# Substitutions in a minibinder against a Streptomyces recombinase family protein

The binder covered a surface formed by two loops, a short strand and the edges of neighboring helices. This surface, on a recombinase family protein from Streptomyces, mixed exposed hydrophobic side chains with charged groups and accessible backbone.

Target sequence, possibly a single domain: MLRRAQLETVLRGVAGEKRVALYVLVGFRQDAAPRLASAQALATRRGWTVADRTFDVTGPTDPATRPQLARLLAAARRGEIHGILAASRVDISDNDREYEAMLEQIRTLGAGLALAREENVL

Starting design, a three-helix minibinder of 64 residues: MLSKEERKQIKREAYLEVNAEFMKKLEKEGGDIEEVYQKFKKEGAEEKFQKAYERIAKKYKKKQ

Predicted starting complex, target first:
Amino acid sequence: MLRRAQLETVLRGVAGEKRVALYVLVGFRQDAAPRLASAQALATRRGWTVADRTFDVTGPTDPATRPQLARLLAAARRGEIHGILAASRVDISDNDREYEAMLEQIRTLGAGLALAREENVL
Amino acid sequence: MLSKEERKQIKREAYLEVNAEFMKKLEKEGGDIEEVYQKFKKEGAEEKFQKAYERIAKKYKKKQ
Repeated sequence: MLRRAQLETVLRGVAGEKRVALYVLVGFRQDAAPRLASAQALATRRGWTVADRTFDVTGPTDPATRPQLARLLAAARRGEIHGILAASRVDISDNDREYEAMLEQIRTLGAGLALAREENVL
Repeated sequence: MLSKEERKQIKREAYLEVNAEFMKKLEKEGGDIEEVYQKFKKEGAEEKFQKAYERIAKKYKKKQ
């Protein structure tokens, strides 16, 4: 658990405003608003500033192919956000290789990932 | 008959096709992504996905 990219750990090191972006993945049968609301609730509880709210409509594709996620990674590289807050792991990937690759990329940018619904937390 | 893996890949291909259409709409209209997406859904996004899925599935069945 603690070795996963924990946004809270990254944010403890941030002086001043802690900026995150909310991100969810939807298909045509899903509405982004309820899932974004779940992520927003966590940000509100933690006092994090929501600098962006977005989603991809690609369904369960490789995270590397998702235009909105790519835009957020670029923002993280520029230091505009300190992390990404998703509703659950499946917003990133249900494939372990894809998920671990995204975590490593986010970590390399000096940013973090948090999930409103942790895999082992109900 | 399609395997579980084939159905998953067909679904991914169908999503990419429909997403390309959505991204064109977003680029043309601009503005709030959620508003554009709701409009895209009202214009029959689910039907577009189903048609793409069926067409791609036929290609996979022919390769068997």

All structures were predicted, and each effect came from comparing modelled interfaces rather than from measurement.

The binder's first helix lay along the target's V57–T61 loop, its second crossed the target's F55, V26 and D31, and its third met the target's F28 and R29. Each step made substitutions in the best design so far and was compared with it.

## Step 1: Y37N and Q38V

Y37N and Q38V, in the second helix, decreased predicted affinity. The binder's Y37 had rested against the target's V26, F55 and V57 and hydrogen-bonded to the backbone of G27, while its Q38 had bonded to target D31. The variant could not be placed reliably, but losing both a large ring and a polar partner was a plausible cause.

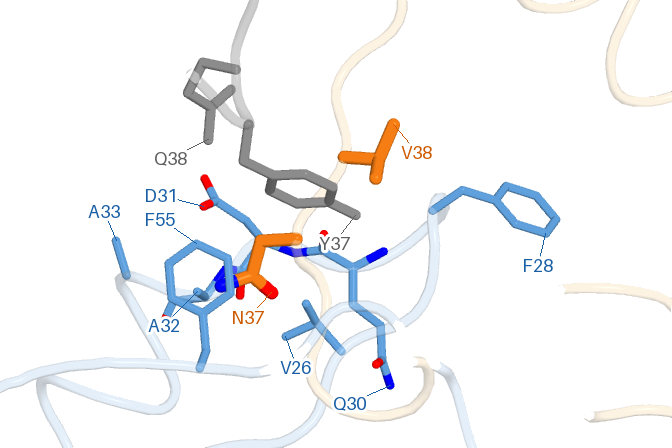
Y37N and Q38V laid onto the earlier design's pose near target V26, D31 and F55, with old side chains gray, new ones orange and target residues blue. Only one of the repeated predictions is pictured each time, with dashes for its possible hydrogen bonds; the text follows the consensus of the predictions, so the two can differ.

## Step 2: Y37F

Predicted affinity increased with Y37F. Removing the hydroxyl cost the hydrogen bond to target G27, but the ring kept the target's V26, F55 and V57 and also reached F28. Binder E46 gained packing against target R29. The hydrophobic cluster apparently suited a wholly nonpolar ring, and this became the best design so far.

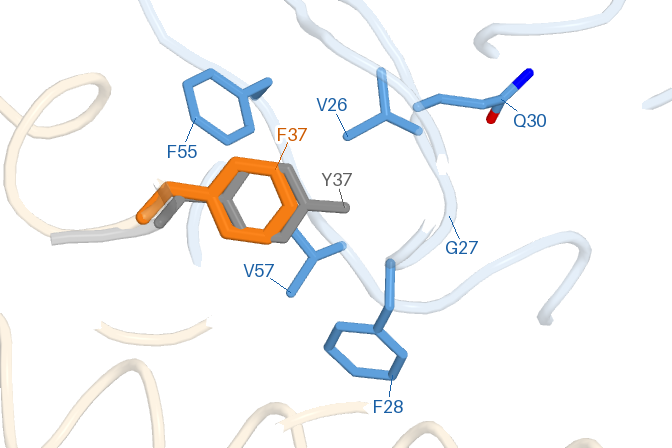
Y37F among target V26, G27, F28, F55 and V57.

## Step 3: Y15F, M23L and K41G

Y15F, M23L and K41G came out far behind in the prediction. Binder Y15 had lain against the target's F28, T58 and G59, and binder M23 against P67 and Q68. Binder K41 had touched target F28, bonded to the Q30 backbone and formed a salt bridge with D31. Glycine could replace none of these and tends to weaken helices, although no dependable pose emerged to test that explanation.

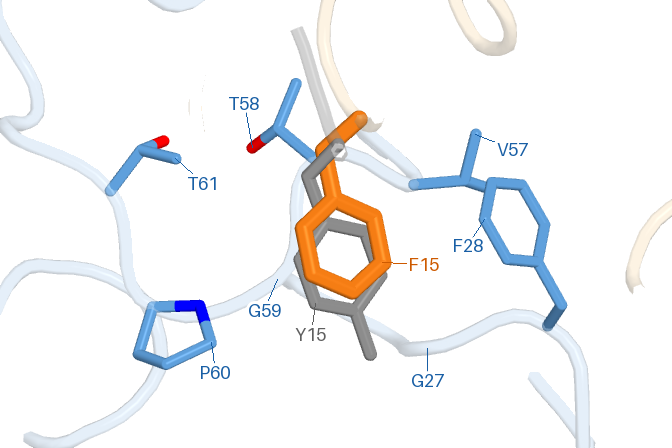
Y15F beside target F28, T58, G59 and P60.

## Step 4: L26K and F40V

Pairing L26K with F40V decreased predicted affinity. The binder's L26, in the first helix, had only grazed target Q68, and its F40, in the second, had only grazed target F28. The variant's placement was uncertain, and such faint contacts did not explain the loss.

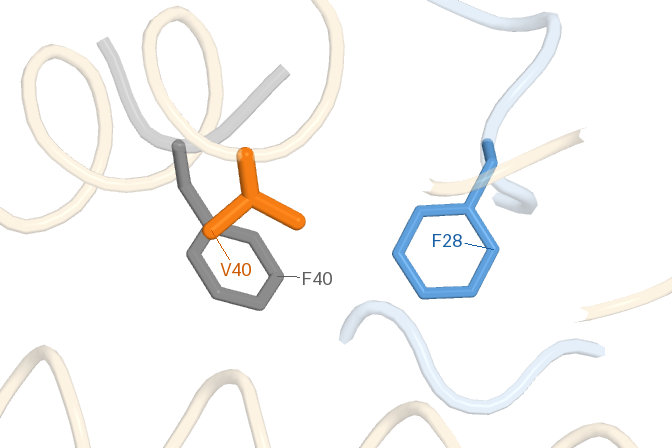
F40V near target F28.

## Step 5: L16N, E34T and K41M

A large decrease in predicted affinity followed L16N, E34T and K41M. Binder L16 had leaned on the target's T61 and T65, and binder E34 on F55. Shorter side chains may have fallen short of these partners, and methionine could not keep the salt bridge from binder position 41 to target D31. No trustworthy pose was obtained.

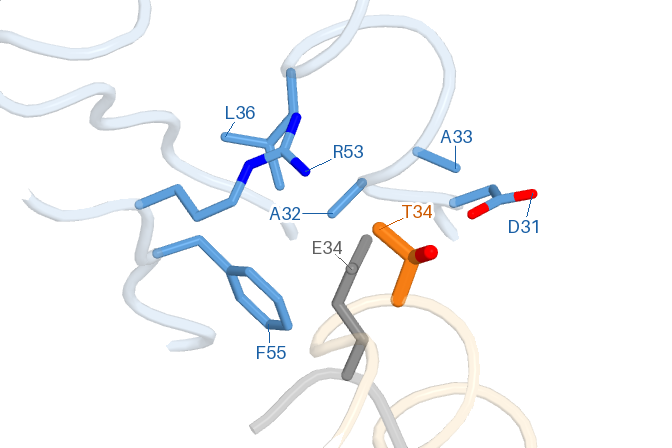
E34T near target A33, L36, R53 and F55.

## Step 6: M23E and E46W

M23E and E46W came out far ahead in the prediction. At the binder's position 23, glutamate kept methionine's contact with target P67 and made a hydrogen bond to Q68, despite lying near the like-charged D56. In the third helix, W46 gave up a salt bridge with target R29 but still lay against it, perhaps because a broad indole ring pairs well with arginine. Their separate shares were unknown, and both were carried forward.

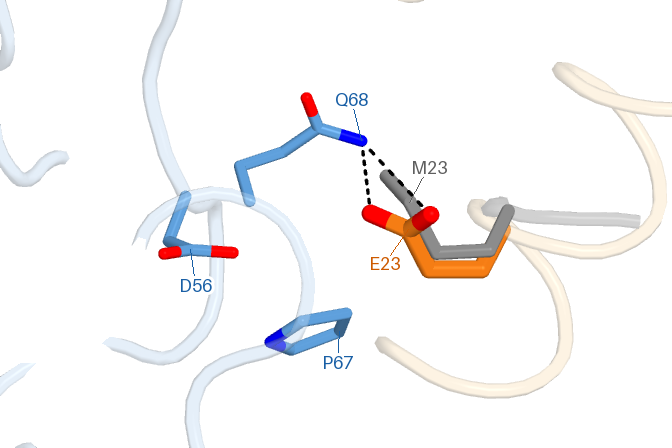
M23E beside target D56, P67 and Q68.

## Step 7: L26R, E34A and F37H

With L26R, E34A and F37H, predicted affinity decreased sharply. Binder R26 gained hydrogen bonds to the target's T54 and F55 backbone, and binder H37 bonded to the G27 backbone. However, H37 lost target F28, A34 scarcely reached target F55, and the binder's L16 and I33 left target T61 and Q68, respectively. The added polar contacts seemingly could not make up for the lost packing.

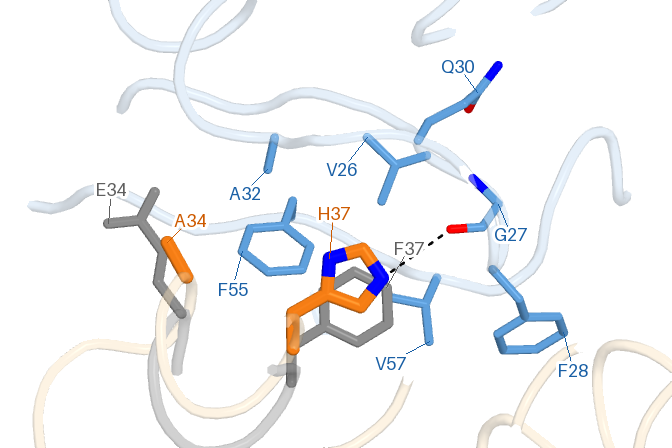
F37H and E34A near target V26, G27, F28, F55 and V57.

## Step 8: R12K and I33R

R12K and I33R fell behind in the prediction. In the first helix, binder R12 had formed a salt bridge with target E98 and a hydrogen bond to the P60 backbone; lysine kept only the contact with T61. Binder R33 retained isoleucine's partners, target F55 and Q68, and added a bond to the F55 backbone, but binder E23 lost P67 and Q68. Either disturbance could have mattered.

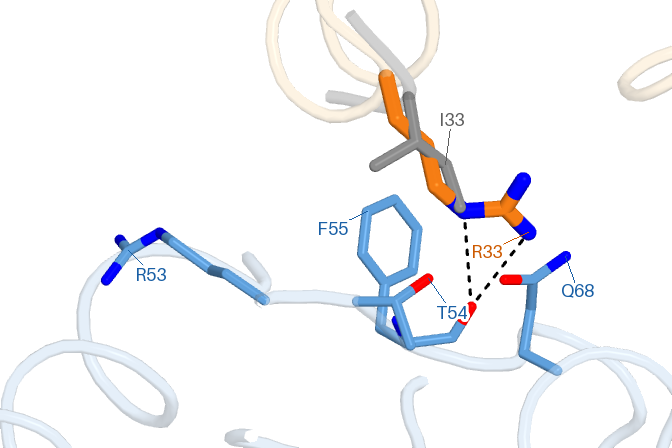
I33R beside target T54, F55 and Q68.

## Step 9: R12K and F37Y

Predicted affinity decreased greatly with R12K and F37Y. Binder K12 again held only target T61. The restored tyrosine kept the ring's hydrophobic partners and regained the bond to target G27, while binder Y15 lost target P60 and binder K41 lost its bond to the Q30 backbone. This agreed with step 2 in suggesting that the hydroxyl was unhelpful, though R12K complicated the comparison.

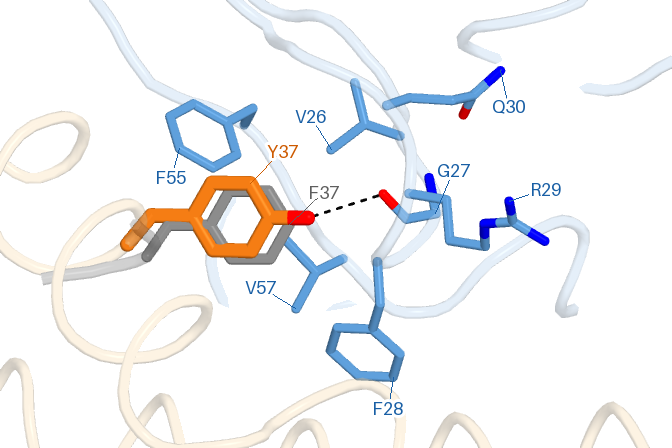
F37Y among target V26, G27, F28, Q30, F55 and V57.

## Step 10: R12A, L26K and E34K

R12A, L26K and E34K left the design far behind in the prediction, with no credible binding position. Alanine was too short for the contacts that binder R12 had made with target P60, T61 and E98. The lysines added positive charge beside target Q68 and F55, possibly unwelcome so near the target's R53.

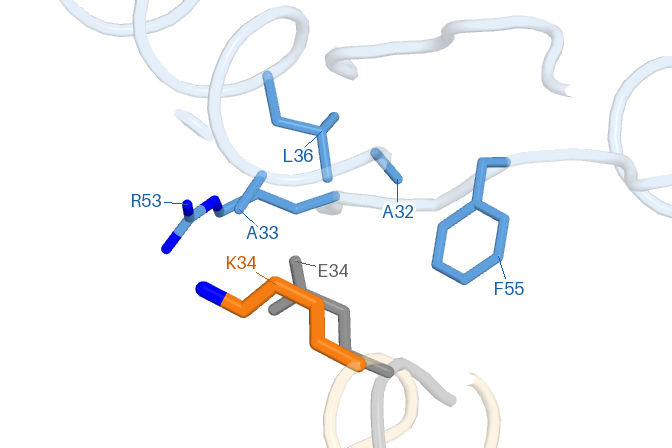
E34K near target L36, R53 and F55.

## Step 11: I33V and F49Y

Although conservative, I33V and F49Y caused a large decrease in predicted affinity. Binder V33, one carbon smaller than isoleucine, kept target F55 but lost Q68. In the third helix, Y49 met target F28 as phenylalanine had. The shorter reach or the added hydroxyl may have been costly, but the contacts hardly explained the size of the effect.

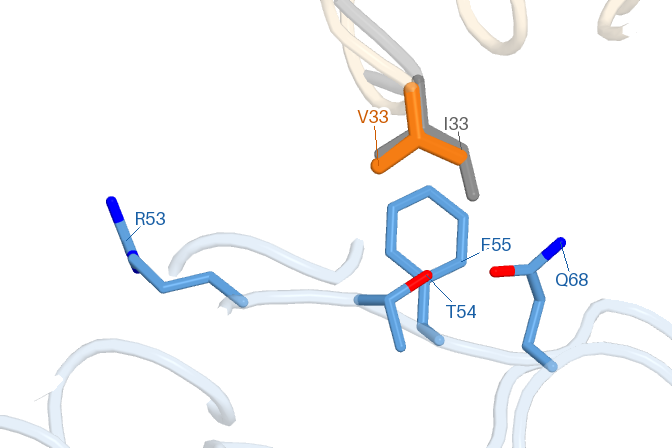
I33V beside target F55 and Q68.

## Step 12: K11E, R12K and N19S

K11E, R12K and N19S, all in the first helix, increased predicted affinity. Binder position 11 had no lasting target contact before or after, K12 kept only target T61, and S19 met target V57 and T58 as asparagine had. The smaller serine may have let the helix sit more comfortably, but the contacts revealed no clear cause. The salt bridge to target E98 appeared dispensable here, and all three substitutions entered the best design so far.

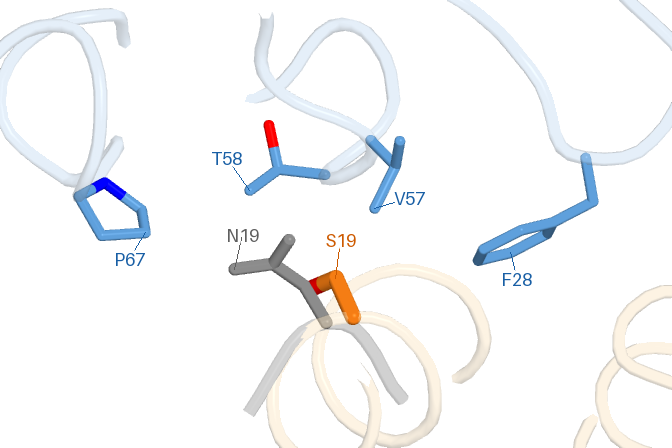
N19S beside target V57 and T58.

## Step 13: Q38E

Q38E left predicted affinity essentially unchanged and was not kept. The binder's hydrogen bond to target D31 gave way to a close approach of like charges. Solvent, or the binder's nearby K41, may have softened the repulsion.

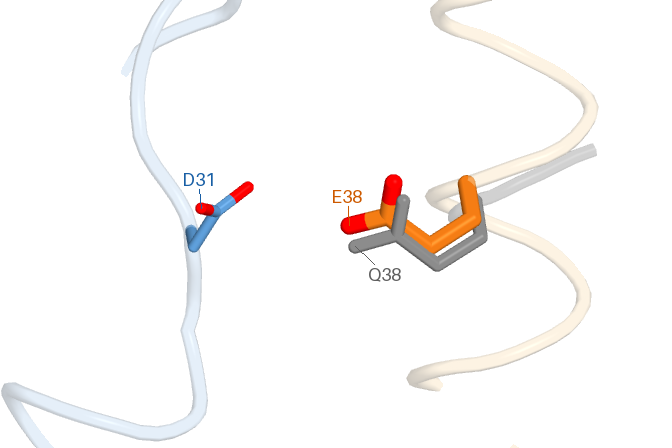
Q38E beside target D31.

## Step 14: Q38E and K62A

Q38E with K62A came out about level in the prediction, and neither was retained. Binder E38 again traded a hydrogen bond for proximity to the negative target D31. Position 62, near the end of the binder's third helix, made no stable target contact as either lysine or alanine.

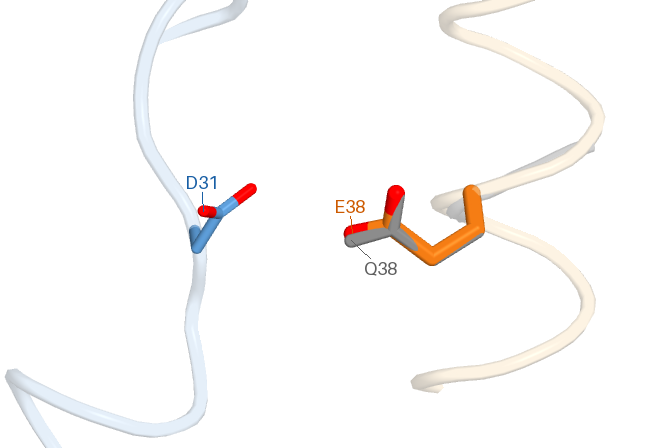
Q38E near target D31.

## Step 15: Y15E, L16V and F22W

Predicted affinity decreased steeply with Y15E, L16V and F22W. Binder Y15 had covered the target's F28, T58, G59 and P60, which glutamate merely brushed, and V16 nearly lost target T61. Binder W22 kept phenylalanine's contact with target V57. Binder S19 exchanged packing against V57 for a bond to its backbone, and K12 left target T61. The first helix probably needed its bulky side chains to grip this loop.

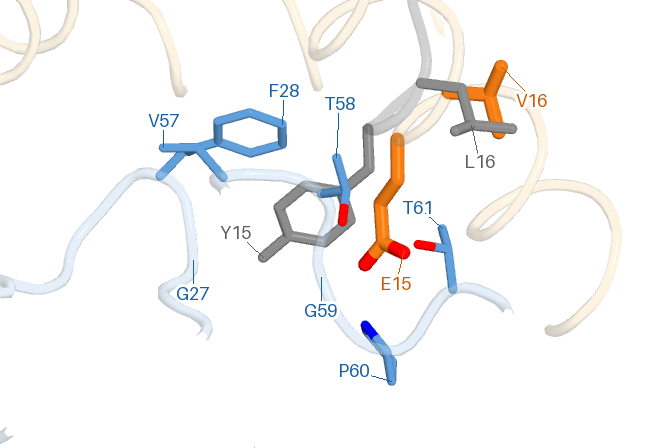
Y15E and L16V along target F28 and the V57–T61 loop.

## Step 16: L16N, L26R and K41Y

L16N, L26R and K41Y came out far behind in the prediction. Binder N16 lost target T61 and only skimmed T58, while R26, like leucine, hardly met target Q68. Binder Y41 spread across target F28, R29 and Q30, bonding to the backbone of R29 instead of Q30, but lost the D31 salt bridge. Binder E23 also left target P67 and Q68. New contacts from the binder's E34, F37 and W46 apparently did not compensate.

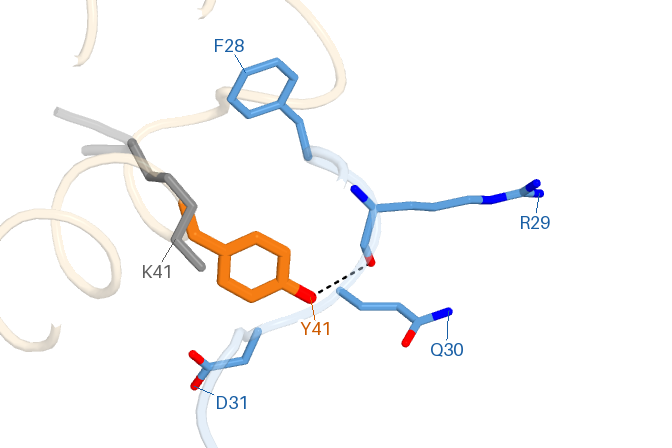
K41Y beside target F28, R29, Q30 and D31.

## Step 17: L26K

L26K alone greatly decreased predicted affinity. Both leucine and lysine made only glancing contact with target Q68, so the contacts offered no explanation. Leucine may have supported the binder's own helix packing, or positive charge may have been unsuitable here. Either reading fitted the earlier losses involving lysine or arginine at this position.

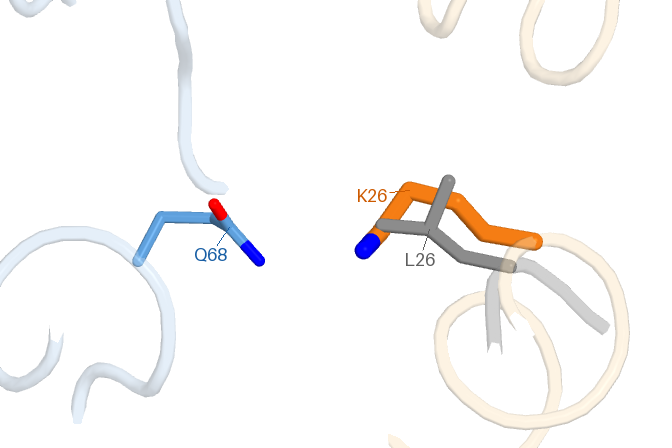
L26K near target Q68.

## Step 18: F40V

On its own, F40V fell behind in the prediction. Binder F40 by now sat against target F28, and the smaller valine made no persistent target contact, although binder Y15 gained target G27. The ring probably helped enclose F28, and its removal may also have contributed in step 4.

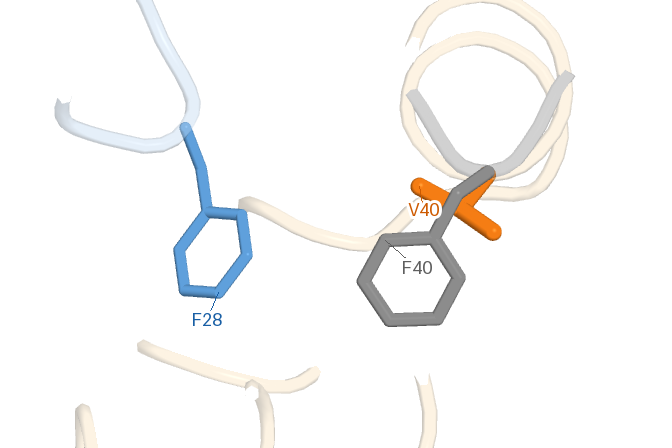
F40V beside target F28.

## The final design

The best design overall was that of step 12, carrying K11E, R12K, N19S, M23E, Y37F and E46W. It came out far ahead of the starting design in the prediction, with a confidently modelled interface.

Final sequence: MLSKEERKQIEKEAYLEVSAEFEKKLEKEGGDIEEVFQKFKKEGAWEKFQKAYERIAKKYKKKQ

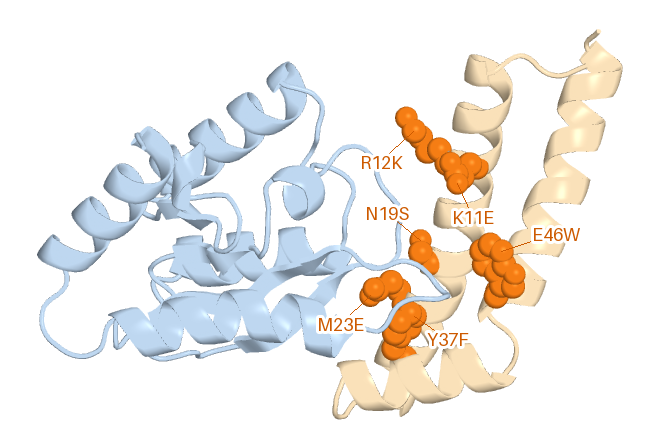
The whole final complex, with the target pale blue, the binder pale orange and side chains that differ from the start as orange spheres.

## What the predictions favored on this surface

The predictions favored a largely nonpolar enclosure of target F28, supplied by the binder's Y15, V18, F37, F40, K41, A45 and F49. Single substitutions supported phenylalanine at binder positions 37 and 40, with F37 also spanning the target's V26, F55 and V57.

Evidence elsewhere came mostly from combined substitutions. It favored an aromatic ring at binder position 15 and leucine at 16 along the target's T58–T61 stretch, and isoleucine at 33 against target F55 and Q68. At the rim, the preferred design placed E23 by target Q68, W46 against R29 and K41 opposite D31, and it accommodated the small S19 beside V57. Binder position 38 accepted glutamine or glutamate.

The predictions argued against a polar group on the ring at binder position 37, smaller side chains at 15, 16, 33 and 40, and loss of lysine at 41. They also disfavored replacing binder L26 with a positive residue, despite its slight target contact. Extra hydrogen bonds to the target's backbone repeatedly appeared in variants with lower predicted affinity, suggesting that they were a poor exchange for close hydrophobic fit.